# Binder swaps against a DUF3616 domain-containing protein

The target is a DUF3616 domain-containing protein from unclassified Mesorhizobium.

Target sequence: MSFLDLGSLAICDLSQNGTDIFIIAGLVGDAMGPFRLYRWKPDVTPLIQHPEKLYDWPTGSEKPEGLCFLERNGKPGHLIVYDRPDESRIEGSAYAADWMATD

Starting binder sequence: PPIRTITIPRRAVETYFEIKRFLRSLRPYSRAERRRRAERFFRRLRRRLGLRDLPPIDFSGNPEAGVLLGASPVLQLLVQQ

The predicted pose of the binder on its target:
Amino acid sequence: MSFLDLGSLAICDLSQNGTDIFIIAGLVGDAMGPFRLYRWKPDVTPLIQHPEKLYDWPTGSEKPEGLCFLERNGKPGHLIVYDRPDESRIEGSAYAADWMATD
Amino acid sequence: PPIRTITIPRRAVETYFEIKRFLRSLRPYSRAERRRRAERFFRRLRRRLGLRDLPPIDFSGNPEAGVLLGASPVLQLLVQQ
């Protein structure tokens, strides 16, 4: 059994890409932050694991709650979608999502 | 790494959050009851969406982790259609 150090944040969403696990960490409920993106390379040895922080969402921003792998123009990356998004993300049948390259 | 904006179908996002809300509603149920309810839900969802190969959801370990890992590939599939 392993424990993840996410800076006292809870897991909001997970996505696996190969042996790496990507984590959106944040506060539970209706809190609007902080939210962070981590990359976890599981290690069988240490009891406490320290995922690599990749991104900090600005305080008071939207709630990033959906994460999935998505290749774009031949580059690996992750799609990010938001719970209770700003209305500017929604236009008719289209949704303006965020995408972040892995590298 | 910089964040880019890309356009995806609104329905994919709505369906994804429908799945997450359903899976979180399973918290008070036993492992066997969660499996039964989830199997029914995903059977209906596959039929509604015309999808054949939704990934299975693992209920054996931490229920929150299994729920989240199972939902992410569904979002990917819906965006790629």

Structures and outcomes alike are computed, not measured: a model predicts each interface and scores how a change shifts binding.

## Arg4→His, Thr5→Asp, Ile6→Thr, Leu69→Ile

What happens when three neighbors in the binder's strand 1 and one residue in helix 3 change together?

Prediction: the group scores level with the starting design, which stays the incumbent. His4 keeps the backbone pairing with target Trp99 and adds contact with Arg72. Thr6 gives up Ile6's contact with Trp99 but hydrogen-bonds to Arg72. Asp5 sits near the target's Asp98, and Ile69 loses Gln16. New polar contacts may offset the like charges.

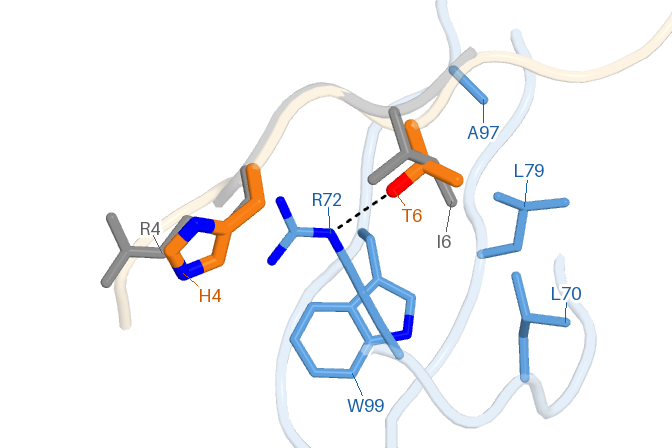
Close-up of Arg4→His and Ile6→Thr, old side chains gray and new ones orange, with target Leu70, Arg72, Leu79, Ala97 and Trp99 in blue. Only one of the repeated predictions is pictured each time, with dashes for its possible hydrogen bonds; the discussion ignores those that don't recur across predictions.

## Ile3→Ser, Arg4→Pro, Ile8→Val, Arg44→Glu

Can the binder's first loop and strand 1 take these swaps, along with one in helix 2?

Prediction: computed binding barely moves, and the incumbent stays. Ile3 rests on target Tyr55, Asp98 and Met100; Ser3 instead pairs through its backbone with Trp99, a pairing that residue 4 loses. Val8 keeps Leu79 and Tyr95 but drops Ala97, as a smaller side chain might. Position 44 has no steady target contact either way.

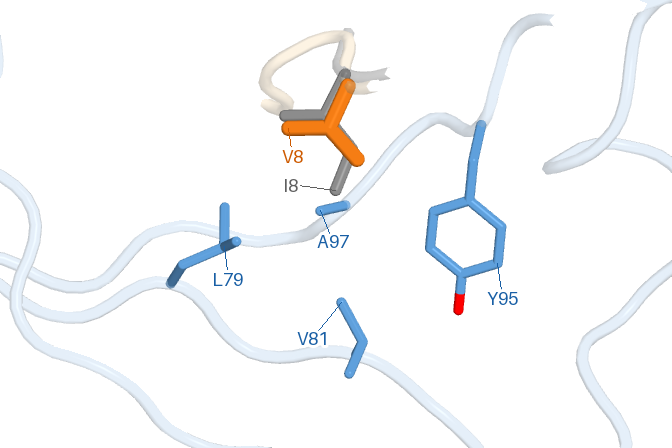
Close-up of Ile8→Val beside target Leu79, Val81, Tyr95 and Ala97.

## Thr5→Ile, Phe17→Leu, Leu68→Ile, Gln80→Met

What if strand 1, helix 1 and helix 3 of the binder all receive greasy side chains?

Prediction: no clear change, so the incumbent holds. Ile5 still touches target Ala96. Leu17 keeps Glu65 but loses Val81, Tyr82 and Asp83, plausibly because it is smaller than Phe. Ile68 adds Ile11 to the old Leu14 contact, while Met80 loses Leu70. These gains and losses may roughly cancel.

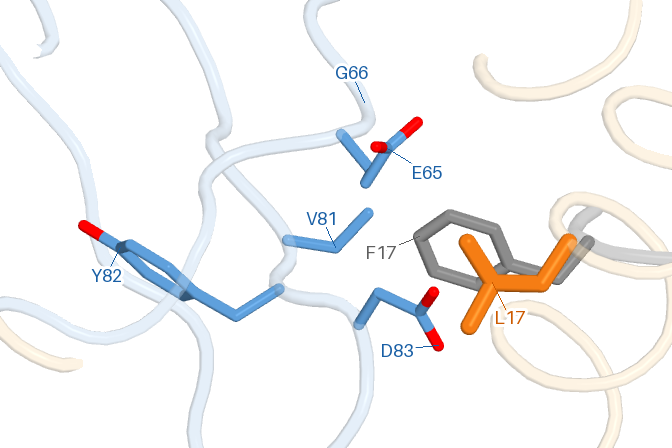
Close-up of Phe17→Leu beside target Glu65, Gly66, Val81, Tyr82 and Asp83.

## Leu68→Pro

Does helix 3 of the binder tolerate a proline at position 68?

Prediction: this single swap scores about even with the incumbent, which is kept. Leu68's contact with target Leu14 disappears, and binder Lys20 loses its salt bridges with Asp13 and Glu65. In partial exchange, binder Val67 reaches Ile11, and Ser72 hydrogen-bonds to the backbone of Leu14. Those new contacts may make up for the lost ones.

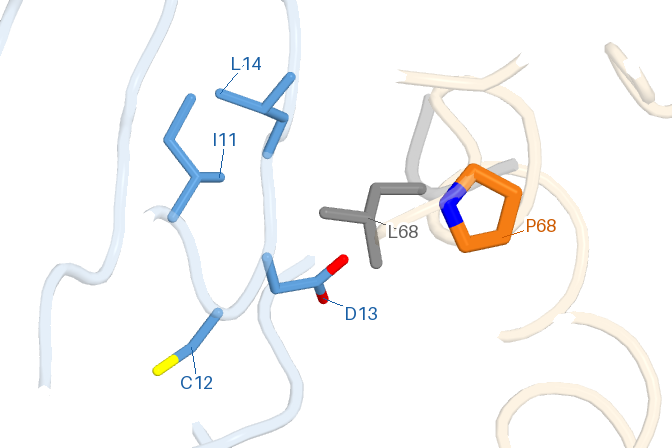
Close-up of Leu68→Pro beside target Ile11, Cys12, Asp13 and Leu14.

## Ile8→Glu, Val13→Asp, Leu68→Thr, Leu75→Phe

What follows when two acids enter strand 1 and helix 1 while helix 3 also changes twice?

Prediction: the group is computed to be highly unfavorable, far below the incumbent, which remains. In the incumbent, Ile8 and Val13 both lie against target Tyr95, with Leu79, Ala97 and Val81 nearby; Leu68 touches Leu14, and Leu75 covers Cys68 and Leu79. The model cannot place the new interface with confidence, so no new contacts can be read. Charge in a greasy area is a likely problem, but the swaps are not separated.

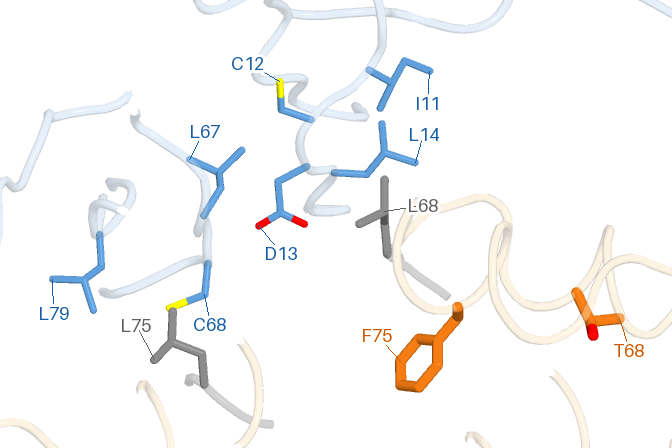
Close-up of Leu68→Thr and Leu75→Phe, with the variant laid onto the earlier design's pose, beside target Ile11, Cys12, Asp13, Leu14, Leu67, Cys68 and Leu79.

## Pro1→Ile

Does a larger greasy residue help at the binder's first position, in a loop?

Prediction: it scores much the same, and the incumbent stays. Ile1 keeps Pro1's contact with target Met100 and adds Leu54. One extra greasy contact at the chain's end appears to count for little.

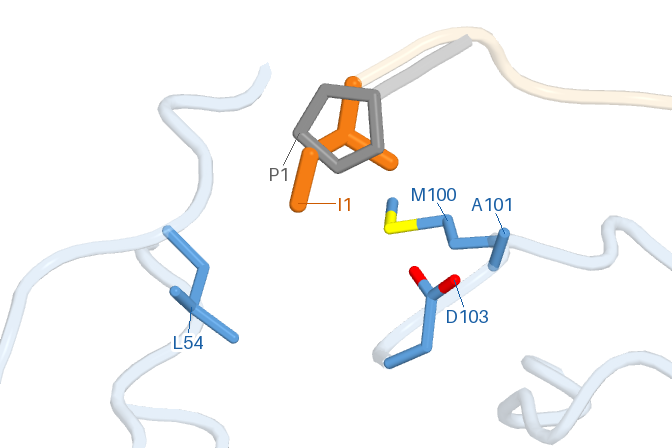
Close-up of Pro1→Ile beside target Leu54, Met100, Ala101 and Asp103.

## Gln76→Arg

What does a positive charge do at position 76, in the binder's helix 3?

Prediction: it is predicted to strengthen binding, and Arg76 is carried forward in a new incumbent. Yet the contact list shrinks: Arg76 keeps target Cys68 but loses Phe69, binder Arg24 loses its salt bridge with Glu65, and binder Val79 leaves Leu70. The contacts do not explain the gain.

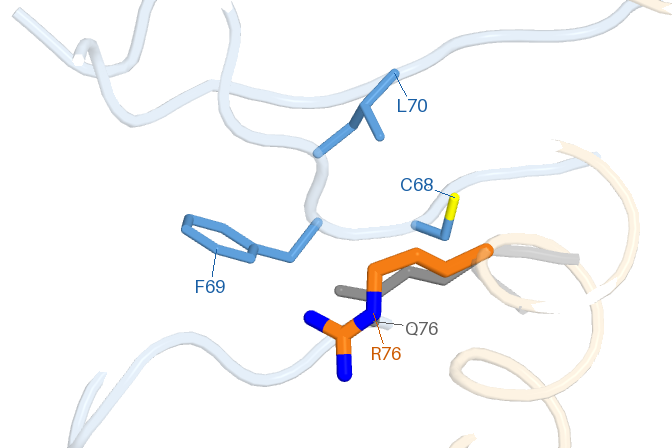
Close-up of Gln76→Arg beside target Cys68, Phe69 and Leu70.

## Arg4→His, Ile8→Tyr, Val13→Thr, Gln80→Met

With Arg76 in place, how does the binder respond to swaps in strand 1, helix 1 and helix 3?

Prediction: computed binding goes down sharply, and the incumbent is unchanged. Tyr8 still touches target Leu79, Tyr95 and Ala97, Thr13 still touches Val81 and Tyr95, and Met80 keeps Leu70. His4 even adds Arg72. The contacts give little warning of the drop; polar groups added at positions 8 and 13, in a greasy patch, are one possible cause.

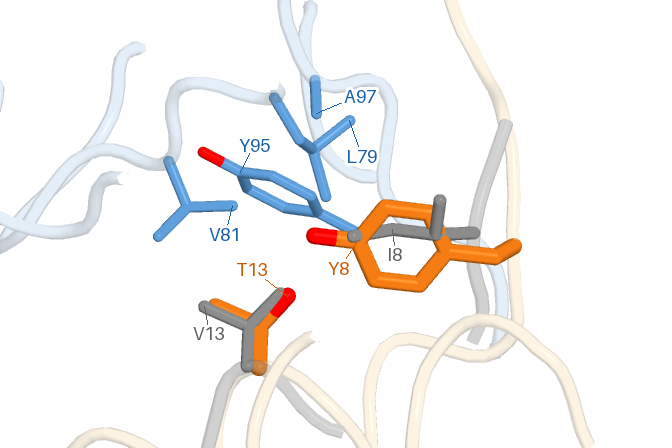
Close-up of Ile8→Tyr and Val13→Thr beside target Leu79, Val81, Tyr95 and Ala97.

## Pro1→Ser

Would a small polar residue suit the binder's first position better?

Prediction: there is no real difference, so the incumbent stays. Ser1 trades the contact with target Met100 for Ala101, and its side chain hydrogen-bonds to the backbone of Ala101 and Asp103. The polar contacts seem to replace the greasy one evenly.

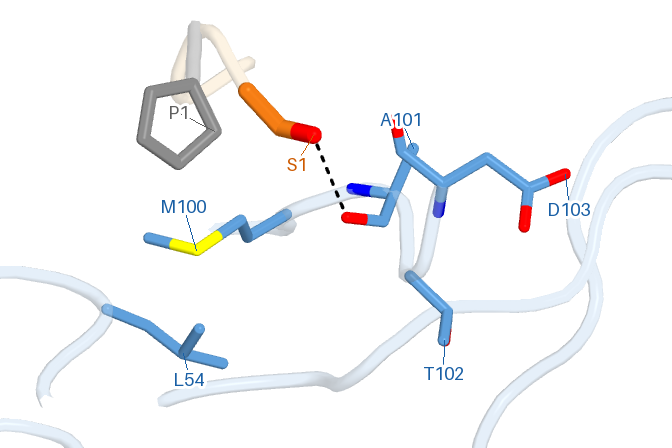
Close-up of Pro1→Ser beside target Leu54, Met100, Ala101, Thr102 and Asp103.

## Leu68→Glu

What does an acid do at position 68 in helix 3?

Prediction: the swap scores below the incumbent, which is kept. Leu68 makes only slight contact with target Cys12, Asp13 and Leu14. Glu68 leans on Asp13 and Leu14, but this puts two negative charges close together. Repulsion between them is the likely cost.

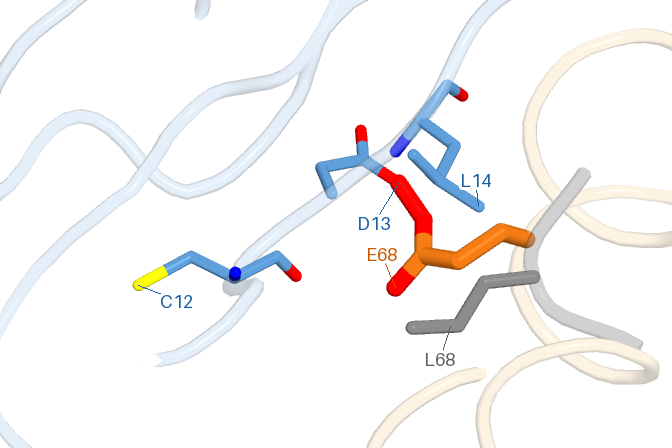
Close-up of Leu68→Glu beside target Cys12, Asp13 and Leu14.

## Val13→Phe

Is there room for an aromatic ring at position 13, in the binder's helix 1?

Prediction: this one is computed to be unfavorable, and the incumbent stays. Phe13 keeps target Val81 and Tyr95 and adds Pro85, while binder Gln80 loses Leu70. More contact does not mean a better score here; the ring may simply be too bulky for the site.

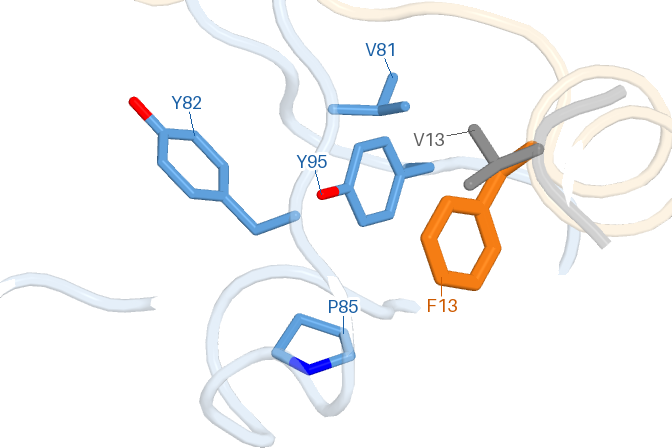
Close-up of Val13→Phe beside target Val81, Tyr82, Pro85 and Tyr95.

## Ile8→Met

Can a long, flexible greasy side chain replace Ile8 in strand 1?

Prediction: it is predicted to weaken binding, leaving the incumbent in place. Met8 keeps the backbone pairing with target Tyr95 and the contacts with Leu79, Tyr95 and Ala97, and even gains Val81. The contacts do not account for the loss.

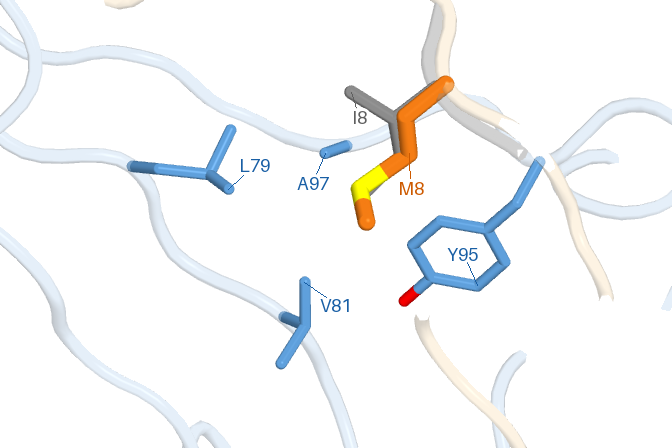
Close-up of Ile8→Met beside target Leu79, Val81, Tyr95 and Ala97.

## Ile8→Leu, Tyr16→Lys, Leu68→Phe, Leu75→Tyr

How do four swaps fare when spread over strand 1, helix 1 and helix 3?

Prediction: this round scores far below the incumbent, which does not change. Leu8 loses side-chain contact with target Tyr95, and Tyr75 loses Leu79. Lys16 forms a salt bridge with Asp13, but binder Lys20 gives up its own bridge to that residue. The new charge pair may therefore add little, though no single swap can be blamed.

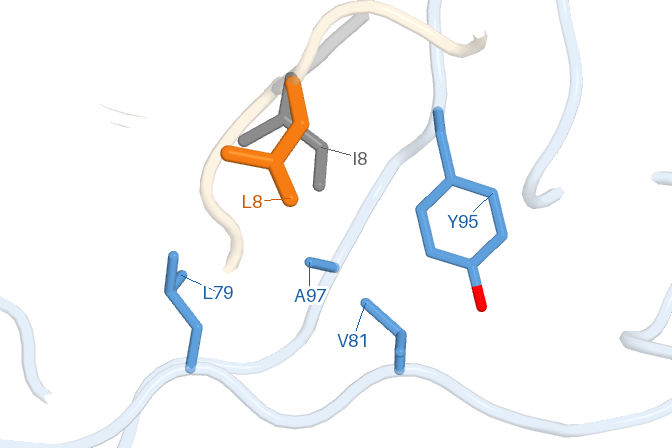
Close-up of Ile8→Leu beside target Leu79, Val81, Tyr95 and Ala97.

## Pro1→Ser, Thr15→Val, Tyr16→Leu, Pro73→Leu

What if the first loop residue, two helix 1 residues and one helix 3 residue change at once?

Prediction: the group scores above the incumbent, and all four swaps are carried forward alongside Arg76. Tyr16 gives up its hydrogen bond to target Asp13 and its contact with Gly66; Leu16 rests on Cys68 instead. Ser1 loses Met100, while positions 15 and 73 touch nothing steadily before or after. Greasy contact at 16 may help, but the round does not isolate it.

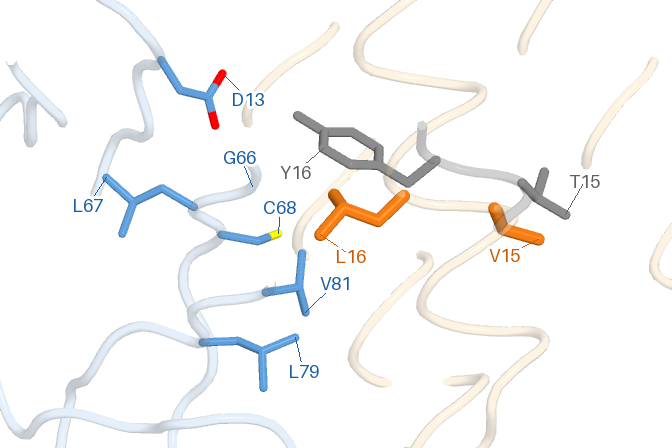
Close-up of Thr15→Val and Tyr16→Leu beside target Asp13, Gly66, Leu67, Cys68, Leu79 and Val81.

## Ile3→Val, Ile8→Phe, Arg10→Ser, Leu68→Ala

Can the binder trim positions 3, 10 and 68 while enlarging position 8?

Prediction: computed binding falls a long way, so the incumbent remains. Val3 loses target Met100. Phe8 swaps Tyr95 and Ala97 side-chain contacts for Leu70, Ser10 gives up the contacts with Ile90, Ala94 and Tyr95, and Ala68 barely reaches Leu14 and Gln16. Lost contact from the smaller side chains probably contributes.

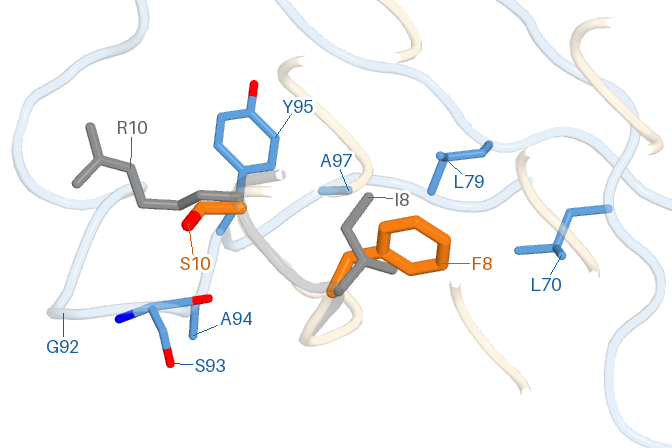
Close-up of Ile8→Phe and Arg10→Ser beside target Leu70, Leu79, Gly92, Ser93, Ala94, Tyr95 and Ala97.

## Ile6→Leu

Does the shape of the greasy residue matter at position 6 in strand 1?

Prediction: hardly; the swap scores on a par with the incumbent, which stays. Leu6 keeps target Arg72, Trp99 and the backbone pairing with Ala97, losing only Leu79. The similar size and greasiness of the two residues fit this small effect.

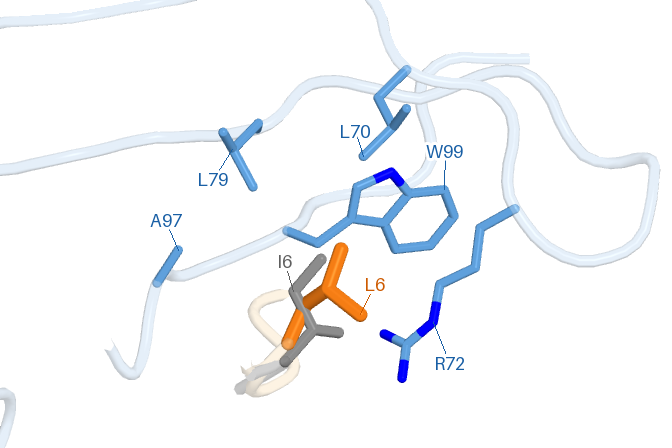
Close-up of Ile6→Leu beside target Leu70, Arg72, Leu79, Ala97 and Trp99.

## Thr5→Leu, Phe17→Trp, Leu68→Gly, Ser72→Gly

What happens when strand 1 and helix 1 gain bulk while helix 3 loses two side chains?

Prediction: the group is predicted to weaken binding greatly, and the incumbent is retained. Trp17 leaves target Glu65 and Val81 for Pro85 and a hydrogen bond to the backbone of Tyr82. Leu5 loses Ala96, and the glycines at 68 and 72 make only faint contact. With no side chain, glycine has little to offer a partner, a likely part of the loss.

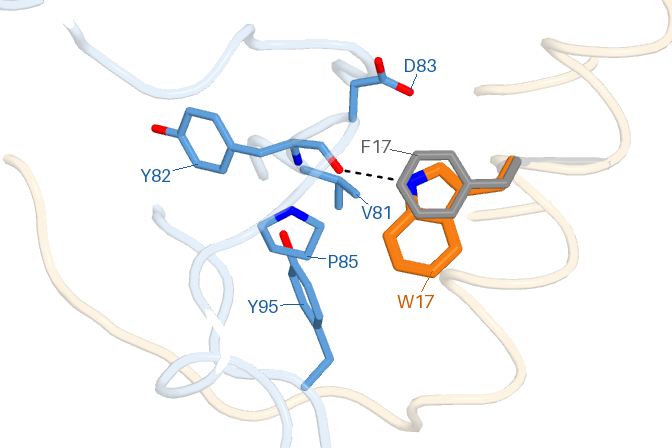
Close-up of Phe17→Trp, with the old binder laid onto the new pose, beside target Val81, Tyr82, Asp83, Pro85 and Tyr95.

## Thr5→Tyr, Arg10→Ala, Phe17→His, Lys20→Tyr

Can strand 1 and helix 1 do without two of their positive charges?

Prediction: the round scores lower, and the incumbent stands. Ala10 keeps the backbone pairing with target Ser93 but loses the hydrogen bond to the backbone of Gly92. Tyr20 still hydrogen-bonds to Asp13, without Lys20's salt bridge. His17 moves to Arg84, and Tyr5 loses Ala96. Losing a positive charge opposite Asp13 is a plausible cost.

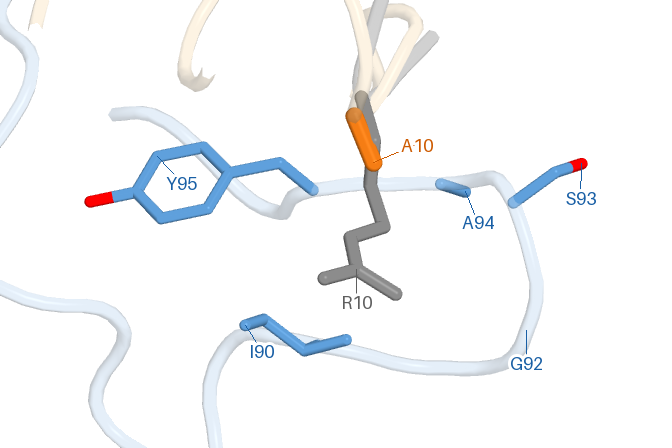
Close-up of Arg10→Ala beside target Ile90, Gly92, Ser93, Ala94 and Tyr95.

## The design that stands at the end

Which binder comes out on top? It is the starting design with Pro1→Ser, Thr15→Val, Tyr16→Leu, Pro73→Leu and Gln76→Arg, and it scores far above the start.

Final binder sequence: SPIRTITIPRRAVEVLFEIKRFLRSLRPYSRAERRRRAERFFRRLRRRLGLRDLPPIDFSGNPEAGVLLGASLVLRLLVQQ

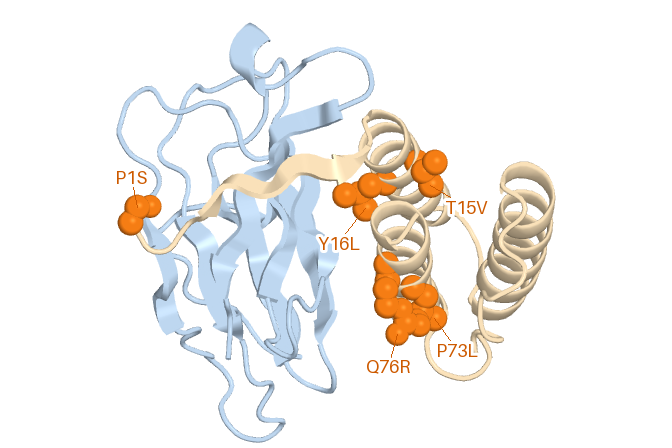
The whole final complex, with the target pale blue, the binder pale orange and the side chains that differ from the start shown as orange spheres.

## What does this target want from a binder?

The predictions favor a greasy core: Ile8 and Val13 against target Leu79, Val81, Tyr95 and Ala97, with Leu75 on Cys68, Leu70 and Leu79. Met8 and Phe13 each score lower alone, so neither flexible length nor added bulk pays there. Val8 appears in a group that scores level. Both groups with an aromatic at 75 fall far, though other swaps share the blame.

Around that core, the predictions favor keeping Arg10 near Gly92 and Ser93 and Lys20 opposite Asp13, although the evidence comes only from groups. Position 6 accepts Ile or Leu. At 68, Leu is a sound choice: Pro scores level in the starting design, while Glu, tested later, scores lower beside Asp13. Arg76 helps by itself, for reasons the contacts leave open; Leu16 is promising but untested alone. Position 1 is forgiving.

What the predictions advise against is an acid near Asp13, and probably charge in the greasy core. They also caution against judging a swap by its contacts alone. Whether any of these designs really binds remains unknown.